The target is an HTH hxlR-type domain-containing protein from the Terrabacteria group, possibly a single domain of it.

Target sequence: MPRAKKTAICPLGGAGVGGKWMFWIMYHLLATPRRFSELQRLLPKASRQMLTLQLRQLERMGMIHRQVYVQMPPKVEYSLTMMGHSQEPILRHLEAWNKWYGAQMGQEQDWLTKLGGRWKVWILHHLFRGNKSFGELQQLLTPISNRVLALQLRELEQMGLLHRHVAEQGSPKTQYILTELGQQSQPLCRQLYAWGKWTSEQIGVEFDWPVSHQTP

Starting minibinder sequence: MSKELREILLKELKKALESGKDSEIYKVLVEIGFQLSEKQRAELWEVMTVEAFGPEPNYEKAYEKTKEIASQ

This is the structural model for those sequences.
Amino acid sequence: MPRAKKTAICPLGGAGVGGKWMFWIMYHLLATPRRFSELQRLLPKASRQMLTLQLRQLERMGMIHRQVYVQMPPKVEYSLTMMGHSQEPILRHLEAWNKWYGAQMGQEQDWLTKLGGRWKVWILHHLFRGNKSFGELQQLLTPISNRVLALQLRELEQMGLLHRHVAEQGSPKTQYILTELGQQSQPLCRQLYAWGKWTSEQIGVEFDWPVSHQTP
Amino acid sequence: MSKELREILLKELKKALESGKDSEIYKVLVEIGFQLSEKQRAELWEVMTVEAFGPEPNYEKAYEKTKEIASQ
């Protein structure tokens, strides 16, 4: 098993997890093995080169298997391994969340790339436990930089998952508060954590999400 | 699945739910899922999104629904 760092276990994409198509490739393989051309038709925005690279990465991670059938002409299919199939609960939840969120925003697209990355799910995770100031989030998410944290919070606010509440009379003690939409994402965030911890153990990589103790 | 395997997996699920640890619960639910049809798995995970991983979990209900689904 290859050993991957930090983000190897997150299907949402980001550094070390792989490209933005790995989730969708695995998702479409849940139903049936598929040829490359079928995956290309299902993912028309993925370049042929990108799809090839991400299939190779999924194979290296042990998530898919490339099968050559000896016949005339030869048939080549990709299918999920047992480890790939174990991802089914999170793959289906991510897809359902993406559709649900797109309906809320009035625009269907791949919102998972905007939710993805190292920090957003963990910011949401801590906010499920109560409103937090910027400083409190920084301490909870060490070693995040102030610049990165500010960017993540702004992006989450643009996604409508939290808002910044300025204390009465304009006090500088700002609180970050989940919106109703943010609160409704809690089951996904909890499942992503559980999935990430379990998957890292199965493929022999360290679980490297930046949290202290979790879950009640 | 066989009756014996079902009993083993349900016992493991009860232990995981008693721990309250999402990762332990997820682990056992994945193992149970391998023994279920696609329709059963979809039903299981829909229930668990609410009863195990929701903001107000109900582990007793999560267990009973899993037992029901696994006995089909």

All structures and binding effects here were computed, and none was measured experimentally.

## Variant 1: V30A

In the V30A variant, the predicted interaction with the target was greatly weakened. V30, on the binder's second helix, had rested against the target's S86 and W198. With alanine, no reliable complex emerged, suggesting that valine's branched side chain filled space a lone methyl could not.

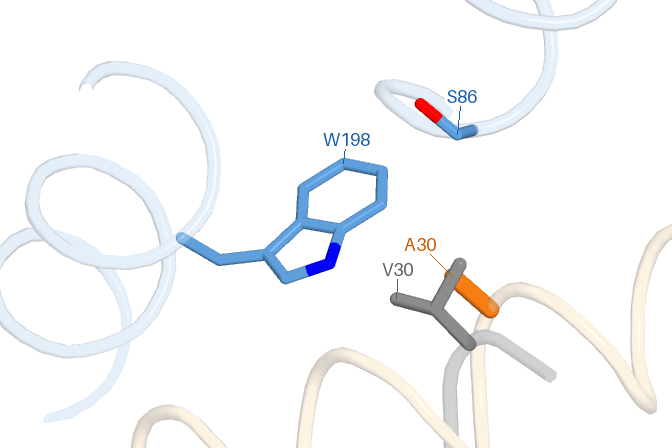
V30A, with the old side chain in gray, the new one in orange, and target residues S86 and W198 in blue. The close-ups each come from a single predicted structure, whose polar contacts are dashed; the description keeps to bonds found in a majority of the models.

## Variant 2: W45Y

The W45Y swap was predicted to boost affinity. On the binder's third helix, tryptophan had contacted the target's P89 and Q191, whereas tyrosine lay against E88 and P89. The binder's Y26 and L29 also gained contact with P89, so the smaller ring may have let the binder close around that proline. This became the running best.

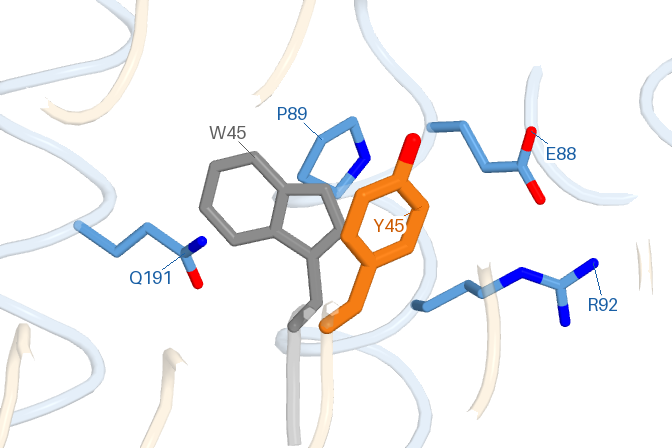
W45Y beside target residues E88, P89, R92 and Q191.

## Variant 3: E60D

For E60D, the takeaway was that computed binding held about steady. Neither acidic side chain, out on the binder's fourth helix, made lasting contact with the target. The swap was not kept.

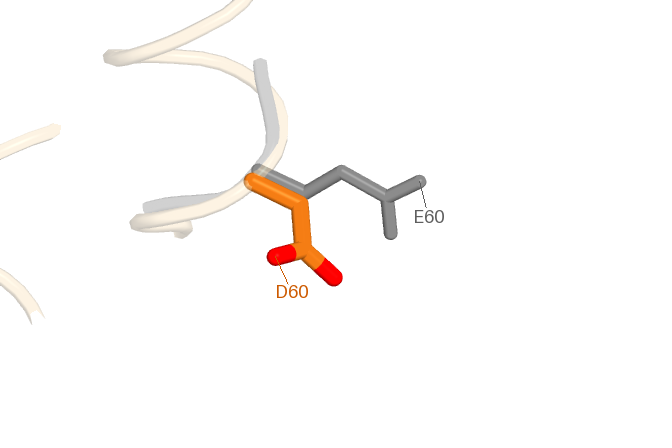
E60D, with no target residue close enough to draw.

## Variant 4: A42L/Y45F

With A42L/Y45F, the modelled interaction was greatly strengthened. On the binder's third helix, A42 had made no stable contact, but leucine reached the target's R92. Phenylalanine kept tyrosine's contacts with E88 and P89 and also met R92. Arginine's long aliphatic stem can offer a good surface to such nonpolar groups, though neither swap was tested alone.

Elsewhere, the binder's Y26 gained the target's I90, and T49 traded H93 for P187. The binder's F34 lost the target's S86, and its R41 came near the like-charged R92. Both swaps entered the running best.

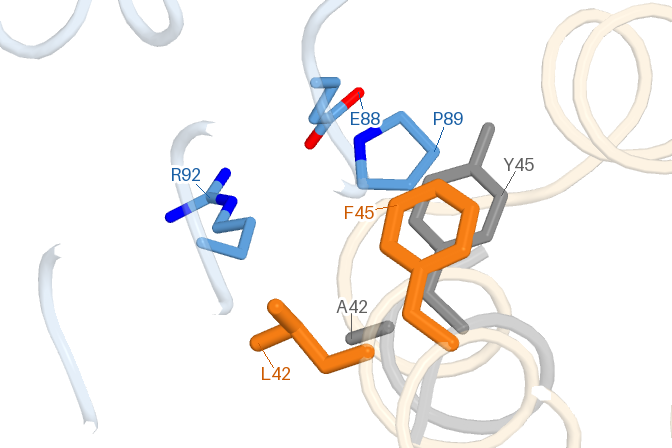
A42L/Y45F beside target residues E88, P89 and R92.

## Variant 5: T49S

T49S severely compromised predicted affinity. Threonine, on the binder's third helix, had packed against the target's P187 and hydrogen-bonded to Q191. Serine only grazed H93 and P187, and the hydrogen bond was gone. Threonine's methyl probably both supplied packing and held the hydroxyl in position, so the running best kept it.

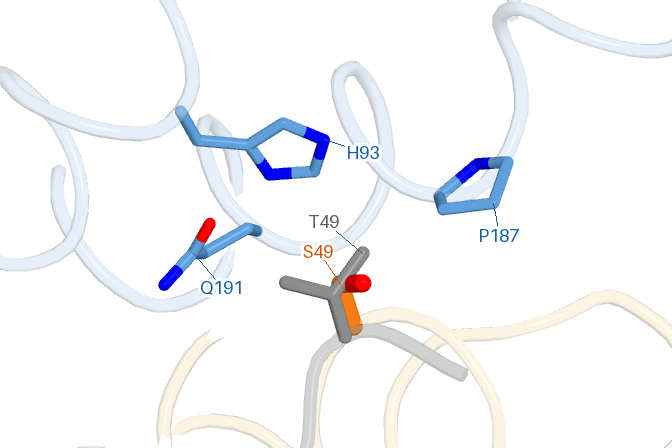
T49S beside target residues H93, P187 and Q191.

## Variant 6: Q72R

The result for Q72R was essentially unchanged predicted binding. Neither glutamine nor arginine at the binder's C-terminus engaged the target consistently, leaving the added charge without a partner. The running best stayed as it was.

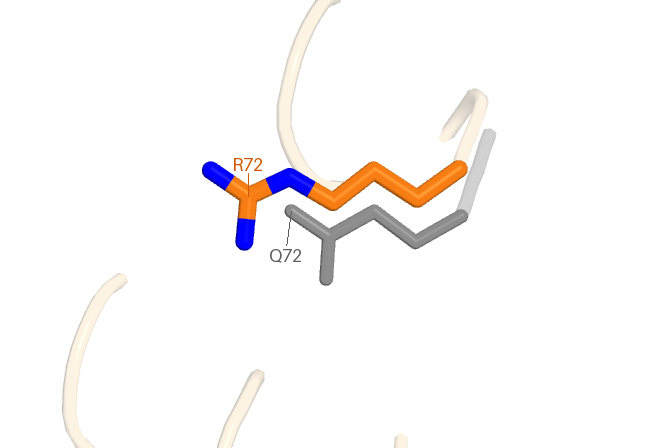
Q72R, with no target residue near enough to show.

## Variant 7: K27M/T49Q

In the K27M/T49Q variant, the computed interaction was much weaker, and no dependable binding pose was found. K27, on the binder's second helix, had lain against the target's W198. Methionine removed its charge, while glutamine put a longer, unbranched chain where T49 had met the target's P187 and Q191. Together with T49S, this hinted at a close fit for threonine, but either swap could have been responsible. Both were dropped.

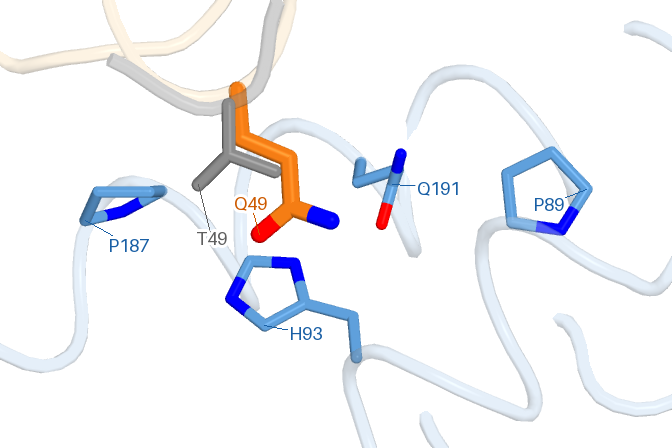
The T49Q swap beside target residues P89, H93, P187 and Q191.

## Variant 8: P55R

P55R was predicted to cut affinity sharply. Proline, in the loop after the binder's third helix, had only brushed the target's Q186. Arginine packed against Q184, and the binder shifted. Its E56 gained contact with the target's P187 and a salt bridge to R190, and F34 regained S86. However, the binder's S23, Y26 and L29 lost the target's K197, I90 and P89, respectively. Those contacts, or proline's restraint on the loop, may have mattered more than the gains. The swap was discarded.

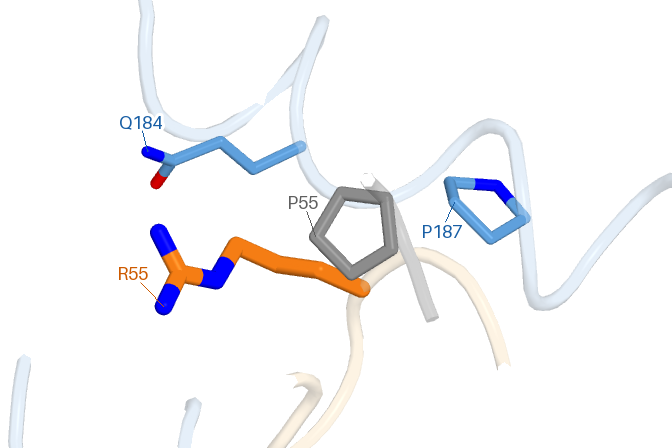
P55R near target residues Q184 and P187, with the old binder overlaid on the new pose.

## Variant 9: F53L

For F53L, predicted binding deteriorated badly. At the end of the binder's third helix, F53 had packed against the target's P187 and Q191 and made a backbone hydrogen bond to R190. Leucine gave no trustworthy complex and was not kept. Hydrophobicity alone seemed insufficient here, perhaps because a broad, flat ring covers this surface better.

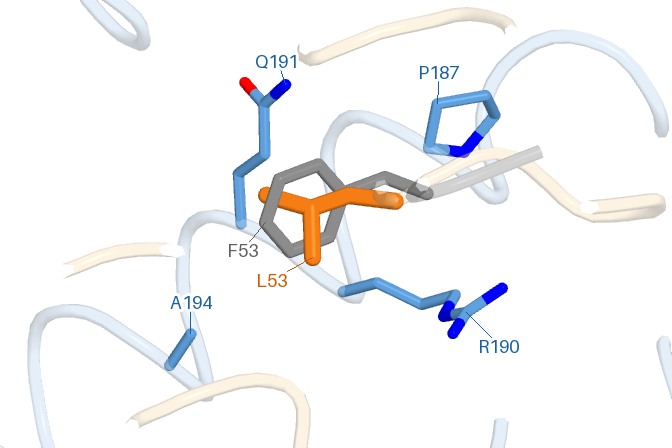
F53L overlaid on the earlier design's pose, with target residues P187, R190, Q191 and A194.

## Variant 10: S23E

In the S23E variant, the modelled interaction was preserved. Early in the binder's second helix, glutamate touched the target's A194 and K197 just as serine had. Despite the opposite charges, no salt bridge to K197 appeared. The running best retained serine.

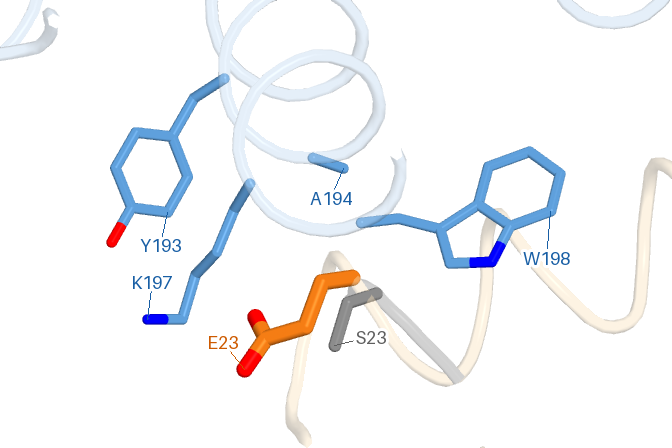
S23E beside target residues Y193, A194, K197 and W198.

## Variant 11: F34Y/F53D

The F34Y/F53D pair drastically reduced expected affinity, leaving no credible pose. F34, on the binder's second helix, had contacted the target's M82 and H85, and tyrosine added a hydroxyl there. Aspartate replaced the ring against the target's P187 and Q191 with a small charged group that is costly to bury. F53L made that second swap a plausible culprit, but the two effects could not be separated. Neither was kept.

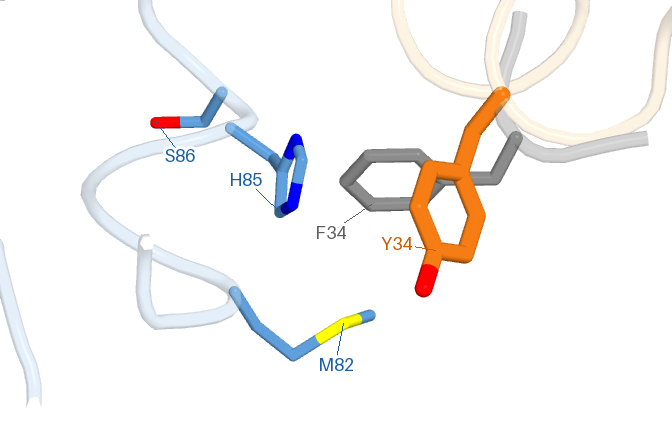
The F34Y swap overlaid on the earlier design's pose, with target residues M82, H85 and S86.

## Variant 12: S23Q/K27W

The takeaway for S23Q/K27W was a steep fall in computed binding, with no reliable placement on the target. The binder's S23 and K27, a helical turn apart, had faced the target's A194, K197 and W198. Glutamine is close in size to the tolerated glutamate, so crowding of W198 by the new tryptophan seemed likelier, though unproven. Both swaps were set aside.

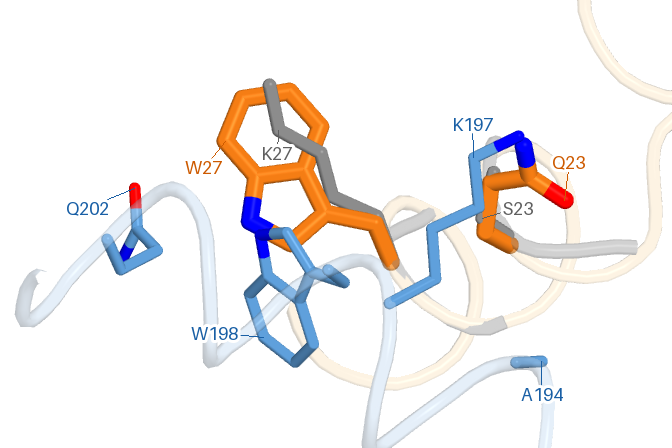
S23Q/K27W overlaid on the earlier design's pose, with target residues A194, K197, W198 and Q202.

## Variant 13: S23F

With S23F, the predicted interaction was severely weakened, and the complex could no longer be modelled with confidence. Serine and flexible glutamate had both fitted against the target's A194 and K197, so a rigid, bulky ring was probably more than this spot could accommodate. Serine stayed.

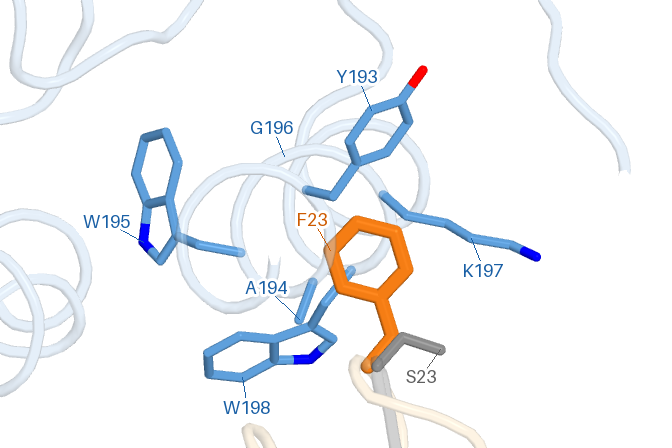
S23F overlaid on the earlier design's pose, with target residues Y193 through W198.

## Variant 14: R41A

R41A was predicted to cost a great deal of affinity. Arginine, on the binder's third helix, had both packed against and salt-bridged the target's E88. Alanine could make no such bridge, and no convincing pose remained. The pairing with E88 apparently outweighed any repulsion from the target's nearby R92, and arginine was retained.

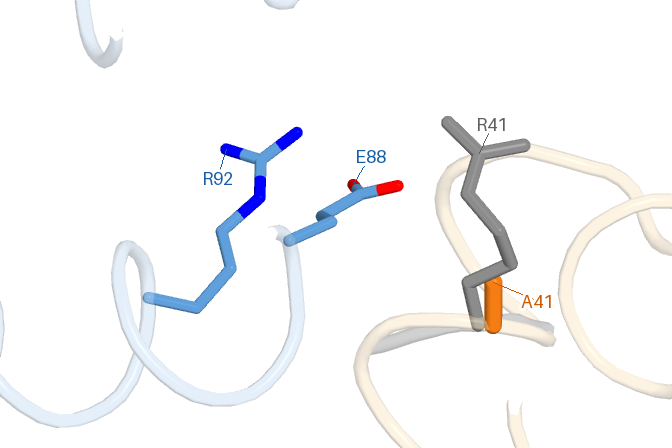
R41A overlaid on the earlier design's pose, with target residues E88 and R92.

## Variant 15: L29M

For L29M, computed binding improved. Leucine and methionine, on the binder's second helix, both packed against the target's P89, so the contacts did not explain the gain. The more flexible methionine may simply have fitted the proline ring better. It joined the running best.

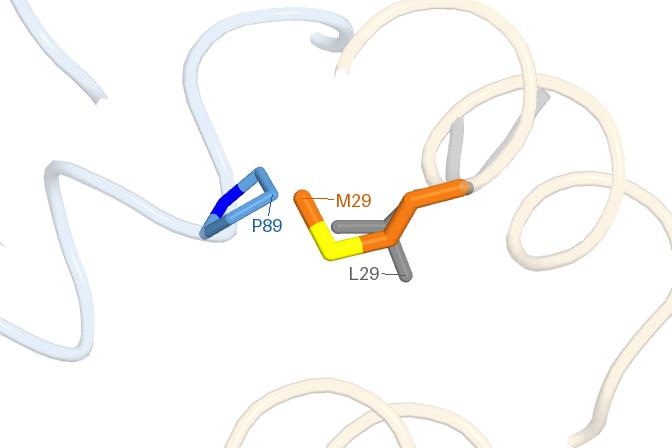
L29M beside target residue P89.

## Variant 16: Y26R

In the Y26R variant, the modelled interaction was far weaker. From the binder's second helix, Y26 had nestled among the target's P89, I90, Q191, A194, W195 and W198 and hydrogen-bonded to the backbone of S86. Arginine yielded no dependable complex, presumably because it brought a charge into a largely nonpolar pocket suited to a ring with a polar tip. Tyrosine stayed.

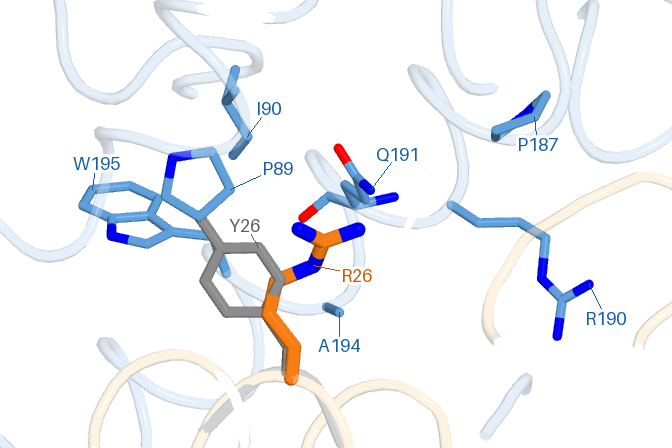
Y26R overlaid on the earlier design's pose, with target residues including P89, I90, Q191, A194 and W195.

## Variant 17: S23L/G54Y

S23L/G54Y strongly compromised predicted affinity. At binder position 23, leucine kept the target's K197 but exchanged A194 for W198. In the binder's loop, tyrosine preserved glycine's backbone hydrogen bond to the target's R190 and added packing on P187, while neighboring P55 gained Q186. These contacts did not account for the decline. Crowding by leucine or loss of glycine's backbone freedom might have, but neither swap was isolated, and neither was kept.

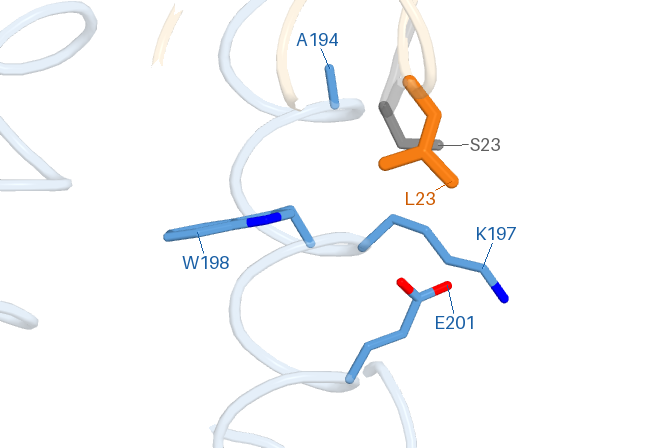
The S23L swap beside target residues A194, K197, W198 and E201.

## The resulting design

The best design overall was the one from variant 15, carrying L29M/A42L/W45F relative to the start. Its predicted binding was far better than the starting design's, and its interface was modelled with confidence.

Final sequence: MSKELREILLKELKKALESGKDSEIYKVMVEIGFQLSEKQRLELFEVMTVEAFGPEPNYEKAYEKTKEIASQ

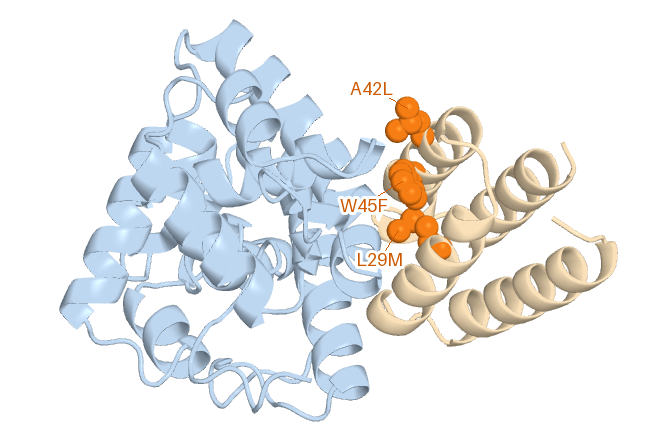
The final complex, with the target in pale blue, the binder in pale orange, and side chains that differ from the start as orange spheres.

## What this target wants

The predictions favored nonpolar packing around the target's P89 and W198, supplied by the binder's Y26 in its pocket, V30 alongside, and methionine at 29. They preferred a single aromatic ring to tryptophan at binder position 45, best as phenylalanine paired with L42 against the target's R92. Near the target's P187 and Q191, they favored the binder's T49, with both methyl and hydroxyl, and the ring of F53.

Among charged contacts, the binder's R41 pairing with the target's E88 had direct support. Salt bridges from the binder's D22 and E38 to the target's R190 and R92 persisted but went untested, and the binder's K27, F34 and G54 were changed only in pairs.

The predictions argued against trimming binder positions 30, 41, 49 or 53, placing arginine at 26 or 55, or putting a bulky ring at 23, where serine or glutamate sufficed. The swaps at 60 and 72, away from the interface, made little difference, and added contacts did not always bring better predicted binding.